A histidine on an exposed helical face lay at the center of the site, with hydrophobic residues to one side and acidic residues farther along the helix. The target was a valyl-tRNA synthetase tRNA-binding arm domain-containing protein from Oceanospirillaceae, possibly a single domain of it, and the binder was a 113-residue nanobody.

Target sequence: MEVDIRMPELKDKGQEIARIHEEVARLEDEIHRISNKLNNEGFISRVPAAMIEKEQKKRSAFLKKQEKLKEMLTTISG

Starting nanobody sequence: QVQLVESGGGLVQPGRSLRLSCAASGYTISYKSMAWYRQAPGKQRELVASIYSGGSTFYADSVKGRFTISRDNGKNTVYLQMNSLKPEDTAVYYCNVHLPKYWGQGTQVTVSS

Folding the sequences together gives this model.
Amino acid sequence: MEVDIRMPELKDKGQEIARIHEEVARLEDEIHRISNKLNNEGFISRVPAAMIEKEQKKRSAFLKKQEKLKEMLTTISG
Amino acid sequence: QVQLVESGGGLVQPGRSLRLSCAASGYTISYKSMAWYRQAPGKQRELVASIYSGGSTFYADSVKGRFTISRDNGKNTVYLQMNSLKPEDTAVYYCNVHLPKYWGQGTQVTVSS
Repeated sequence: MEVDIRMPELKDKGQEIARIHEEVARLEDEIHRISNKLNNEGFISRVPAAMIEKEQKKRSAFLKKQEKLKEMLTTISG
Repeated sequence: QVQLVESGGGLVQPGRSLRLSCAASGYTISYKSMAWYRQAPGKQRELVASIYSGGSTFYADSVKGRFTISRDNGKNTVYLQMNSLKPEDTAVYYCNVHLPKYWGQGTQVTVSS
């Protein structure tokens, strides 16, 4: 078996697609978790505003990353 | 306990259609990313199609325009409609939930004249 060249542009496209899919799915679960927490009145009423803002910023960052990964899937689709 | 059960496979002639089903139990799939993979003999398992919580989908180039992934939340089931089947679509087809990493046992699809 010959494995002399491992350049980024020669990587298995199928493996890259699967990896991106898995990361989109992982972020989806994280976003869902944060959204449930932010919709929980017990949590919102008990924690400092700074902590709520931290959760909101985390969710926003995950959403932006997820959007970029979905765009990558569209671009790679060939 | 979580179970994914694939069904709908079989032996068909080229150009025909099959519809695969993946029924989930012990797990609600309505907001989860679901995917179909396939593995032909001697080859690596490959992603065929995926559906995400917002309803967006992805298809591998080899099946784009021929296969459609869909979800019926009322039946807790995801489907793969496979049209214009070709011999190279011959494989065991698996459905998968990324988190947790559950796989069904697969359903065989054989396309042969």

All structures were computational models of the complex, and all binding outcomes were predicted from them, not measured. Residues were numbered sequentially along each chain, not by an antibody scheme. Each variant was made from, and compared with, the best design up to that point, termed the reference.

The first variant changed methionine 34 to histidine in CDR1 and serine 50 to tyrosine in CDR2. Both original residues only grazed the central histidine, target His21. Predicted affinity decreased, and no reliable binding arrangement emerged. Either new ring may have crowded the area around His21.

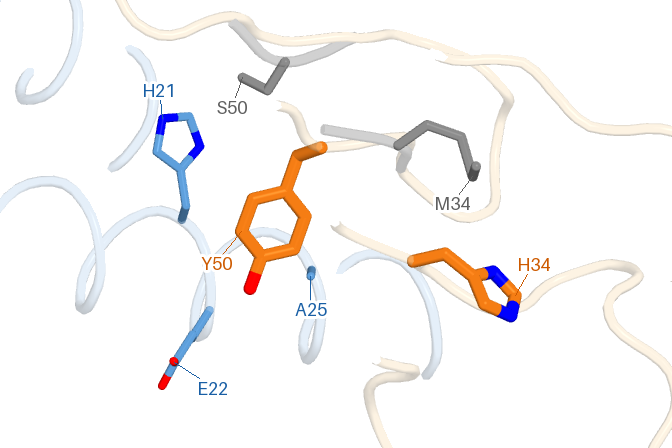
Methionine 34 to histidine and serine 50 to tyrosine near target His21, Glu22 and Ala25, with old side chains gray, new ones orange and target residues blue. Here and below, any dashes link polar atoms that lie close in one sampled model; only those that persist from model to model count as bonds in the text.

Next, in CDR2, serine 53 was changed to aspartate and serine 56 to phenylalanine. Ser53 had packed against target Glu28 and hydrogen bonded to it through backbone and side chain, while Ser56 hardly reached target Lys70. The variant was a better predicted binder and became the reference. Asp53 kept the backbone bond but brought a like charge close to Glu28, and Phe56 packed on Lys70. An aromatic ring against lysine's long aliphatic stem may have outweighed the repulsion, although the changes were not separated.

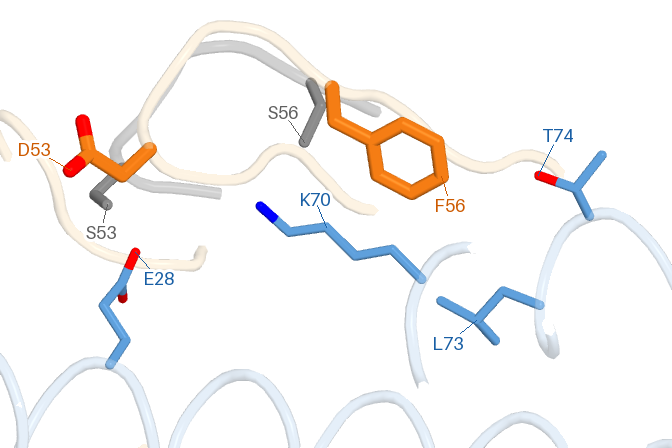
Serine 53 to aspartate and serine 56 to phenylalanine, with target Glu28, Lys70, Leu73 and Thr74.

Serine 33 to glutamine, in CDR1, was combined with tyrosine 52 to leucine, in CDR2. Ser33 had rested on target Ala25 and bonded to Glu28 through backbone and side chain. Tyr52 had hydrogen bonded to target His21 and packed on it, Val24, Lys70 and Leu73. Predicted affinity decreased sharply, and the complex could not be modeled with confidence. Leucine lacks tyrosine's hydroxyl and broad ring, and glutamine may have been too long for the serine's place.

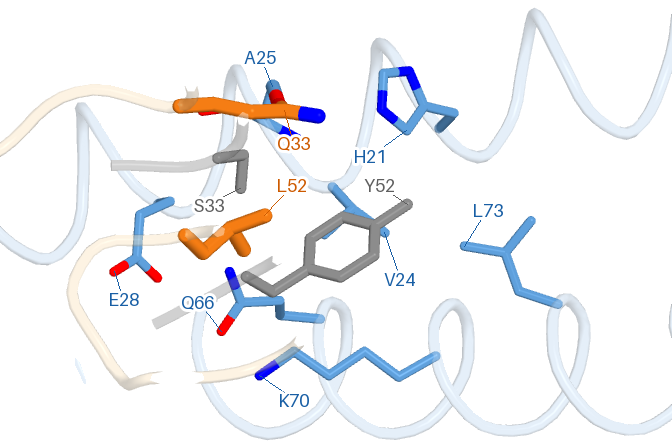
Serine 33 to glutamine and tyrosine 52 to leucine, with target His21, Val24, Ala25, Glu28, Lys70 and Leu73.

Another variant changed tyrosine 31 to tryptophan in CDR1 and phenylalanine 58 to glycine in CDR2. In the reference, Tyr31 only brushed target Glu28, whereas Phe58 lay on target Ile17, Leu73 and Ser77. This was a poorer predicted binder, with an uncertain pose. Stripping the ring from a largely hydrophobic patch was a plausible cause, though the bulky tryptophan may have contributed.

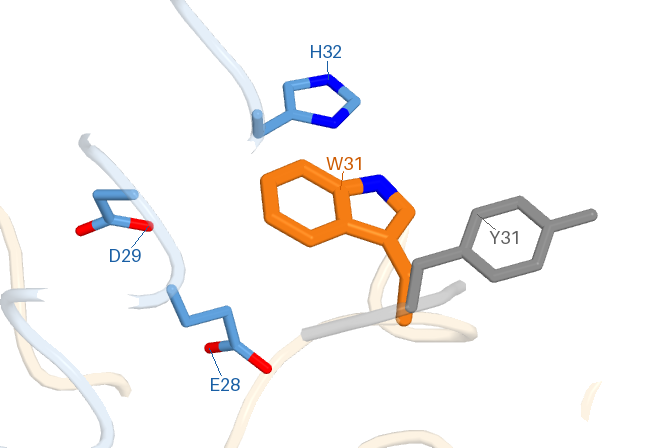
Tyrosine 31 to tryptophan, with target Glu28, Asp29 and His32.

Serine 50 to glutamine was examined alone, replacing a residue in marginal contact with target His21. Predicted affinity decreased, and the model settled on no dependable orientation. A residue with little contact could evidently still matter, perhaps because its small size left room for His21.

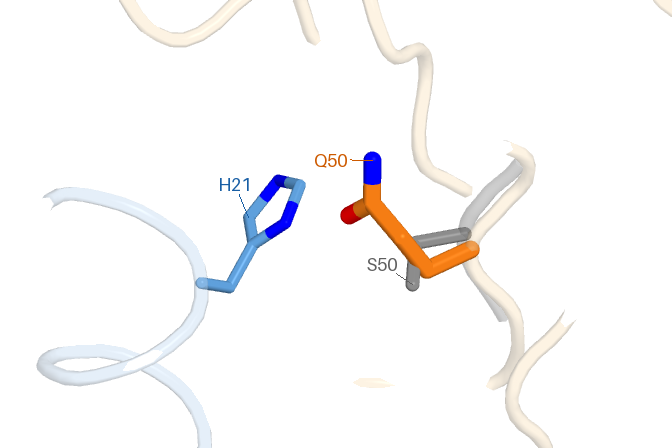
Serine 50 to glutamine, with target His21.

Serine 50 to lysine was then paired with phenylalanine 56 to leucine, altering the light touch on target His21 and the packing on target Lys70. The result was a much poorer predicted binder that could not be placed reliably. A long, charged side chain probably fitted badly beside His21, and leucine offered Lys70 no flat face.

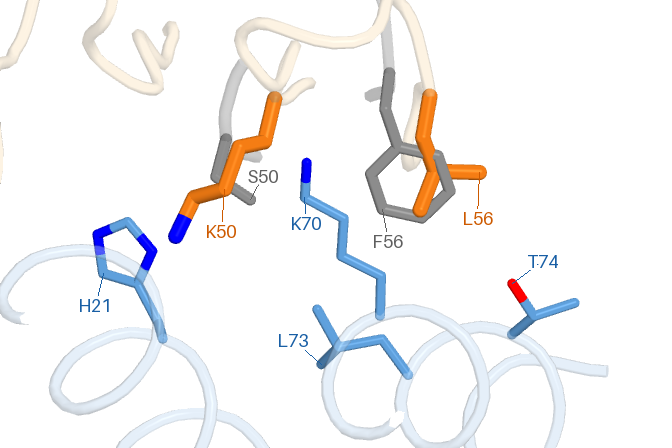
Serine 50 to lysine and phenylalanine 56 to leucine, with target His21, Lys70, Leu73 and Thr74.

Two CDR1 changes followed, tyrosine 31 to threonine and serine 33 to threonine. Tyr31 had skimmed target Glu28, and Ser33 had bonded to it while packing on Ala25. Predicted affinity was essentially unchanged, so the reference stood. Thr33 reproduced the serine's contacts, presumably because it kept a hydroxyl close to the backbone, and Thr31 lightly touched target Glu28 and His32. Elsewhere, binder Ala35 stopped packing on target His21, as did binder His98 on target Arg26.

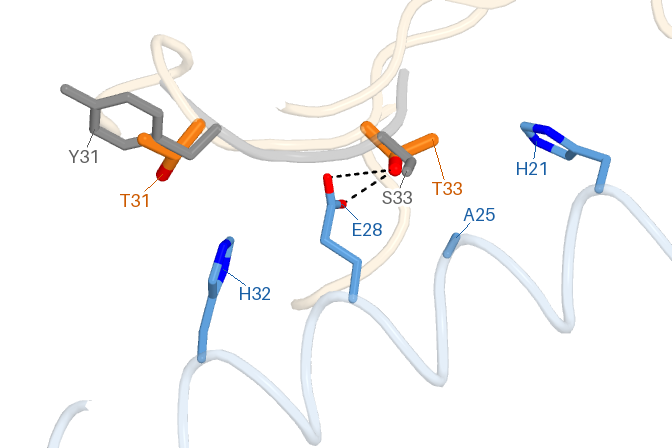
Tyrosine 31 to threonine and serine 33 to threonine, with target His21, Ala25, Glu28 and His32.

Serine 33 to tyrosine, made alone, replaced the same partner of target Ala25 and Glu28. Predicted affinity decreased greatly, and no credible pose was found. Tyrosine also has a hydroxyl, but carries it beyond a ring that probably could not fit so near the helix.

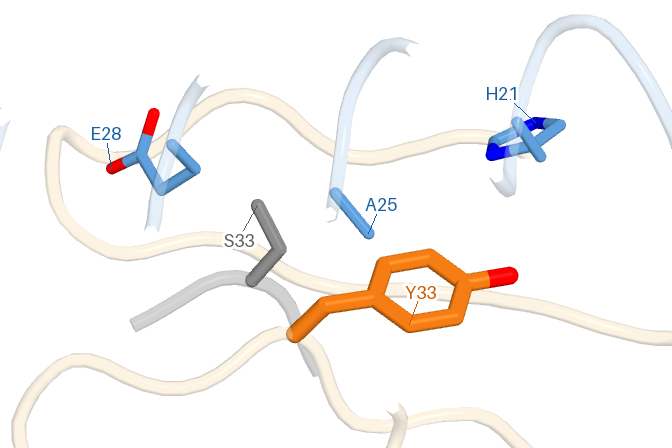
Serine 33 to tyrosine, with target His21, Ala25 and Glu28.

Serine 50 to asparagine was made with tyrosine 52 to valine. Ser50 had sat at the edge of target His21, while Tyr52 had bonded to that histidine and covered Val24, Lys70 and Leu73. The variant was a far poorer predicted binder whose placement remained unresolved. Valine could supply neither the hydrogen bond nor the reach across both helices, which may explain much of the loss.

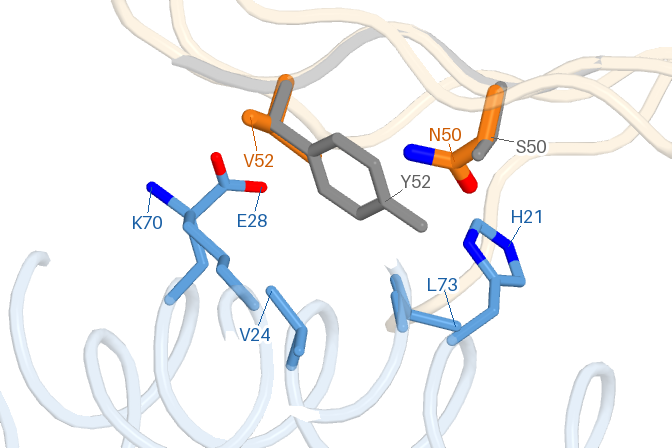
Serine 50 to asparagine and tyrosine 52 to valine, laid onto the earlier design's pose, with target His21, Val24, Glu28, Lys70 and Leu73.

Serine 33 to asparagine was accompanied by histidine 98 to lysine in CDR3. Ser33 had engaged target Ala25 and Glu28, and His98 had packed on target Glu22, Ala25 and Arg26. A large decrease in predicted affinity followed, without a trustworthy model of the complex. Asparagine may have misplaced its polar group, and lysine, although complementary to Glu22, could have been repelled by Arg26.

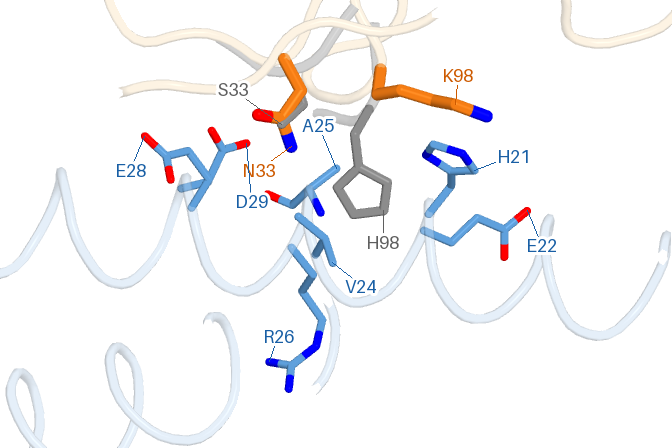
Serine 33 to asparagine and histidine 98 to lysine, with target His21, Glu22, Ala25, Arg26 and Glu28.

Serine 50 to asparagine recurred, now with leucine 99 to tyrosine in CDR3. The old residues had only faint contact with target His21 and Asp29, respectively. Predicted affinity decreased. Asn50 packed on target His21, and Tyr99 on His21 and Glu22, but binder Ser33 and Ala35 lost their packing on target Ala25 and His21, and binder Asp53 lost its backbone bond to Glu28. The larger residues seemed to gain their contacts by shifting the nanobody away from established ones.

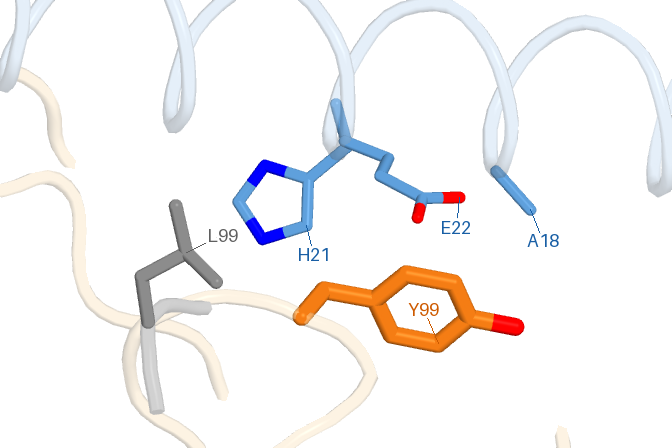
Leucine 99 to tyrosine, with the old binder laid onto the new pose, near target Ala18, His21 and Glu22.

Asparagine 96 to phenylalanine altered a CDR3 residue that scarcely met target His21. This gave a poorer predicted binder. Phe96 found no stable partner on the target, while binder Ala35 and His98 ceased packing on target His21 and Arg26. The ring may have disturbed its neighbors without adding anything itself.

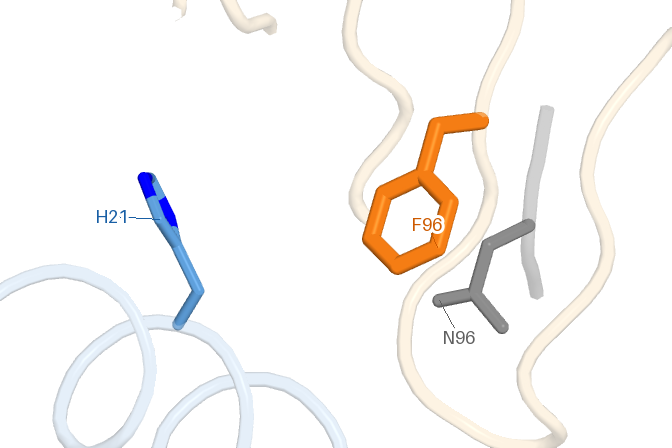
Asparagine 96 to phenylalanine, with target His21.

Tyrosine 31 to glutamate was combined with aspartate 53 to serine, a reversion. Tyr31 had lain just within reach of target Glu28, and Asp53 had bonded to it through the backbone despite their like charges. Predicted affinity stayed about level, and neither change was kept. Ser53 recovered its side-chain bond and packing with Glu28, Glu31 grazed target Glu28 and His32, and binder Ala35 lost its packing on target His21. Removing one acid near Glu28 while adding another may have canceled out.

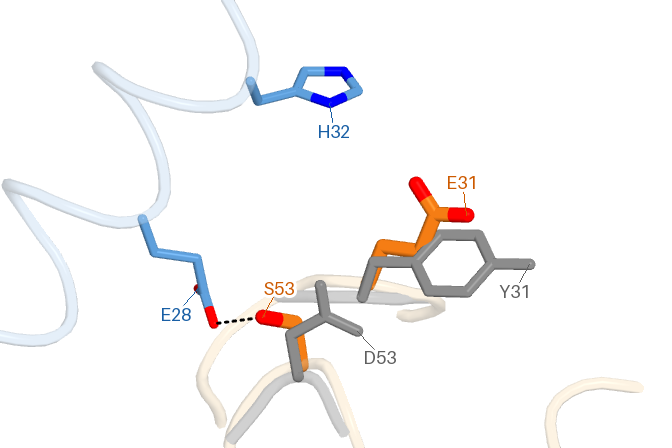
Tyrosine 31 to glutamate and aspartate 53 to serine, with target Glu28 and His32.

A further variant joined serine 50 to lysine with tyrosine 52 to threonine. Both original residues had met target His21, the serine weakly and the tyrosine through a hydrogen bond and packing that extended to Val24, Lys70 and Leu73. Predicted affinity decreased steeply, leaving no well-defined pose. Threonine's hydroxyl was probably too close to the backbone to substitute for tyrosine's, and lysine may have added crowding.

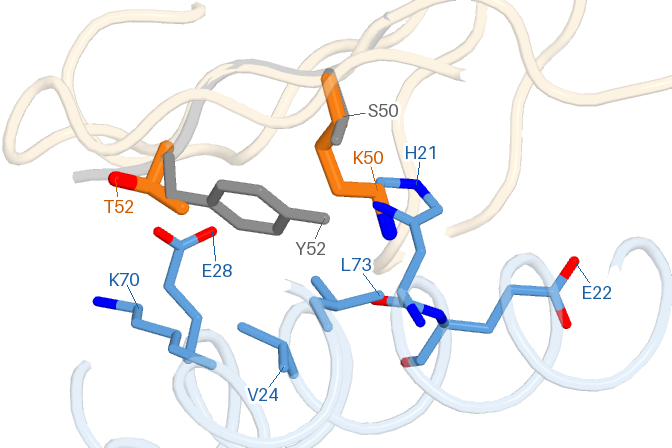
Serine 50 to lysine and tyrosine 52 to threonine, laid onto the earlier design's pose, with target His21, Val24, Lys70 and Leu73.

Phenylalanine 56 to tryptophan enlarged the ring that lay on target Lys70. The variant was a comparable predicted binder and did not displace the reference. Trp56 packed on both Lys70 and Leu73, suggesting that the position had room for more aromatic surface but gained little from it.

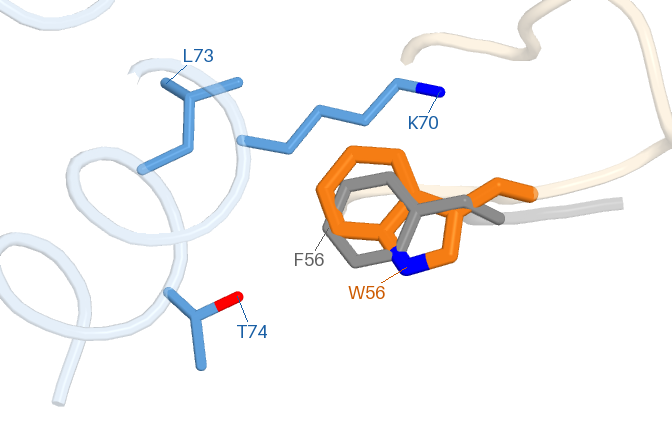
Phenylalanine 56 to tryptophan, with target Lys70, Leu73 and Thr74.

Tyrosine 31 to asparagine was made alone, at the position that bordered target Glu28. Predicted affinity increased, and the variant became the reference. Asn31 packed on target His32, and binder Asp53 gained a hydrogen bond to the same histidine, although binder His98 no longer packed on target Arg26. The compact amide may have let both loops settle against His32 in a way that threonine and glutamate had not.

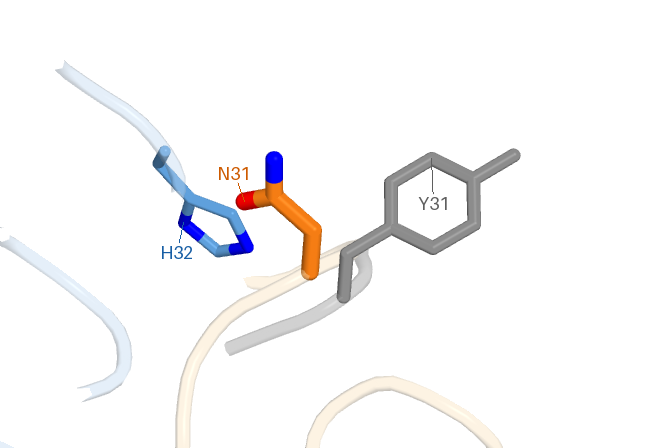
Tyrosine 31 to asparagine, with target His32.

Serine 33 to leucine put a hydrocarbon side chain where serine had touched target Ala25 and bonded to Glu28. It was a much poorer predicted binder, with no convincing docked arrangement. Leucine was both larger and unable to donate a side-chain hydrogen bond, consistent with a need for a short hydroxyl residue.

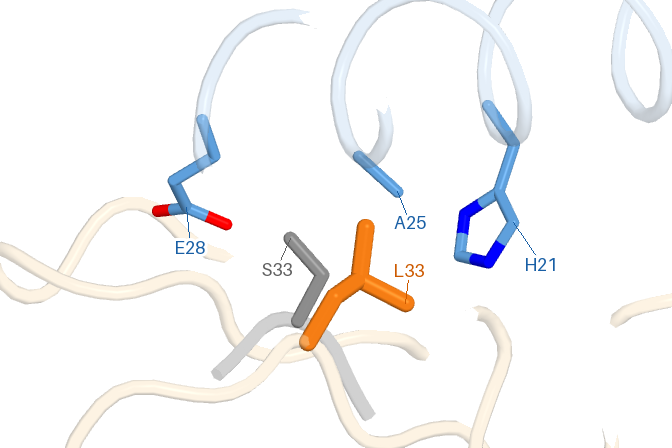
Serine 33 to leucine, with target His21, Ala25 and Glu28.

Methionine 34 to isoleucine was paired with leucine 99 to valine. In the current reference, Met34 had no persistent target contact, and Leu99 packed on target Arg26 and Asp29. The variant was a better predicted binder, and both changes were kept. Val99 retained that packing, and Ile34 likewise stayed off the target. Framework Gln44 regained a hydrogen bond to target Gln15, while binder Lys101 lost a salt bridge to target Glu22. These contacts did not clearly explain the gain.

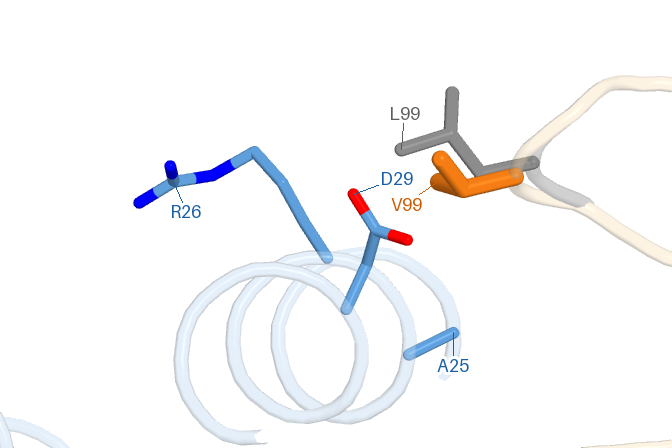
Leucine 99 to valine, with target Ala25, Arg26 and Asp29.

That variant was the best overall, a far better predicted binder than the starting nanobody, with a confidently modeled interface. It differed from the start at Asn31, Ile34, Asp53, Phe56 and Val99.

Final nanobody sequence: QVQLVESGGGLVQPGRSLRLSCAASGYTISNKSIAWYRQAPGKQRELVASIYDGGFTFYADSVKGRFTISRDNGKNTVYLQMNSLKPEDTAVYYCNVHVPKYWGQGTQVTVSS

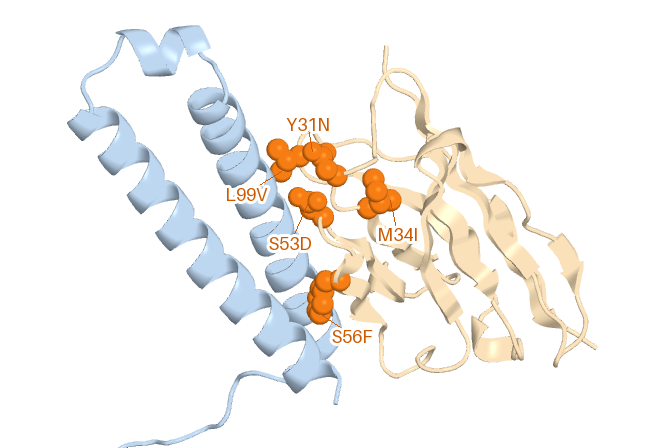
The final complex, with the target pale blue, the binder pale orange and side chains that differ from the start as orange spheres.

The predictions favored small residues close to the target's central helix and aromatic residues over the adjoining surface. Binder position 33 needed serine or threonine to bond to target Glu28 beside Ala25, and position 50 did best as serine next to target His21. Tyr52 bonded to His21 and covered Val24, Phe58 lay on target Ile17, Leu73 and Ser77, and phenylalanine or tryptophan at position 56 suited target Lys70. Near target His32, asparagine was preferred at position 31, with Asp53 adding a hydrogen bond. Binder His98 and Val99 covered target Glu22, Ala25, Arg26 and Asp29, while framework Asp61 formed a salt bridge with target Lys13 and a hydrogen bond to Ser77.

The predictions disfavored anything larger than threonine at binder position 33, enlargement of Ser50 and phenylalanine at position 96. Variants that removed the ring at position 52, 56 or 58, or carried Lys98 or Tyr99, were also poorer predicted binders, although each included a second change that may have shared responsibility.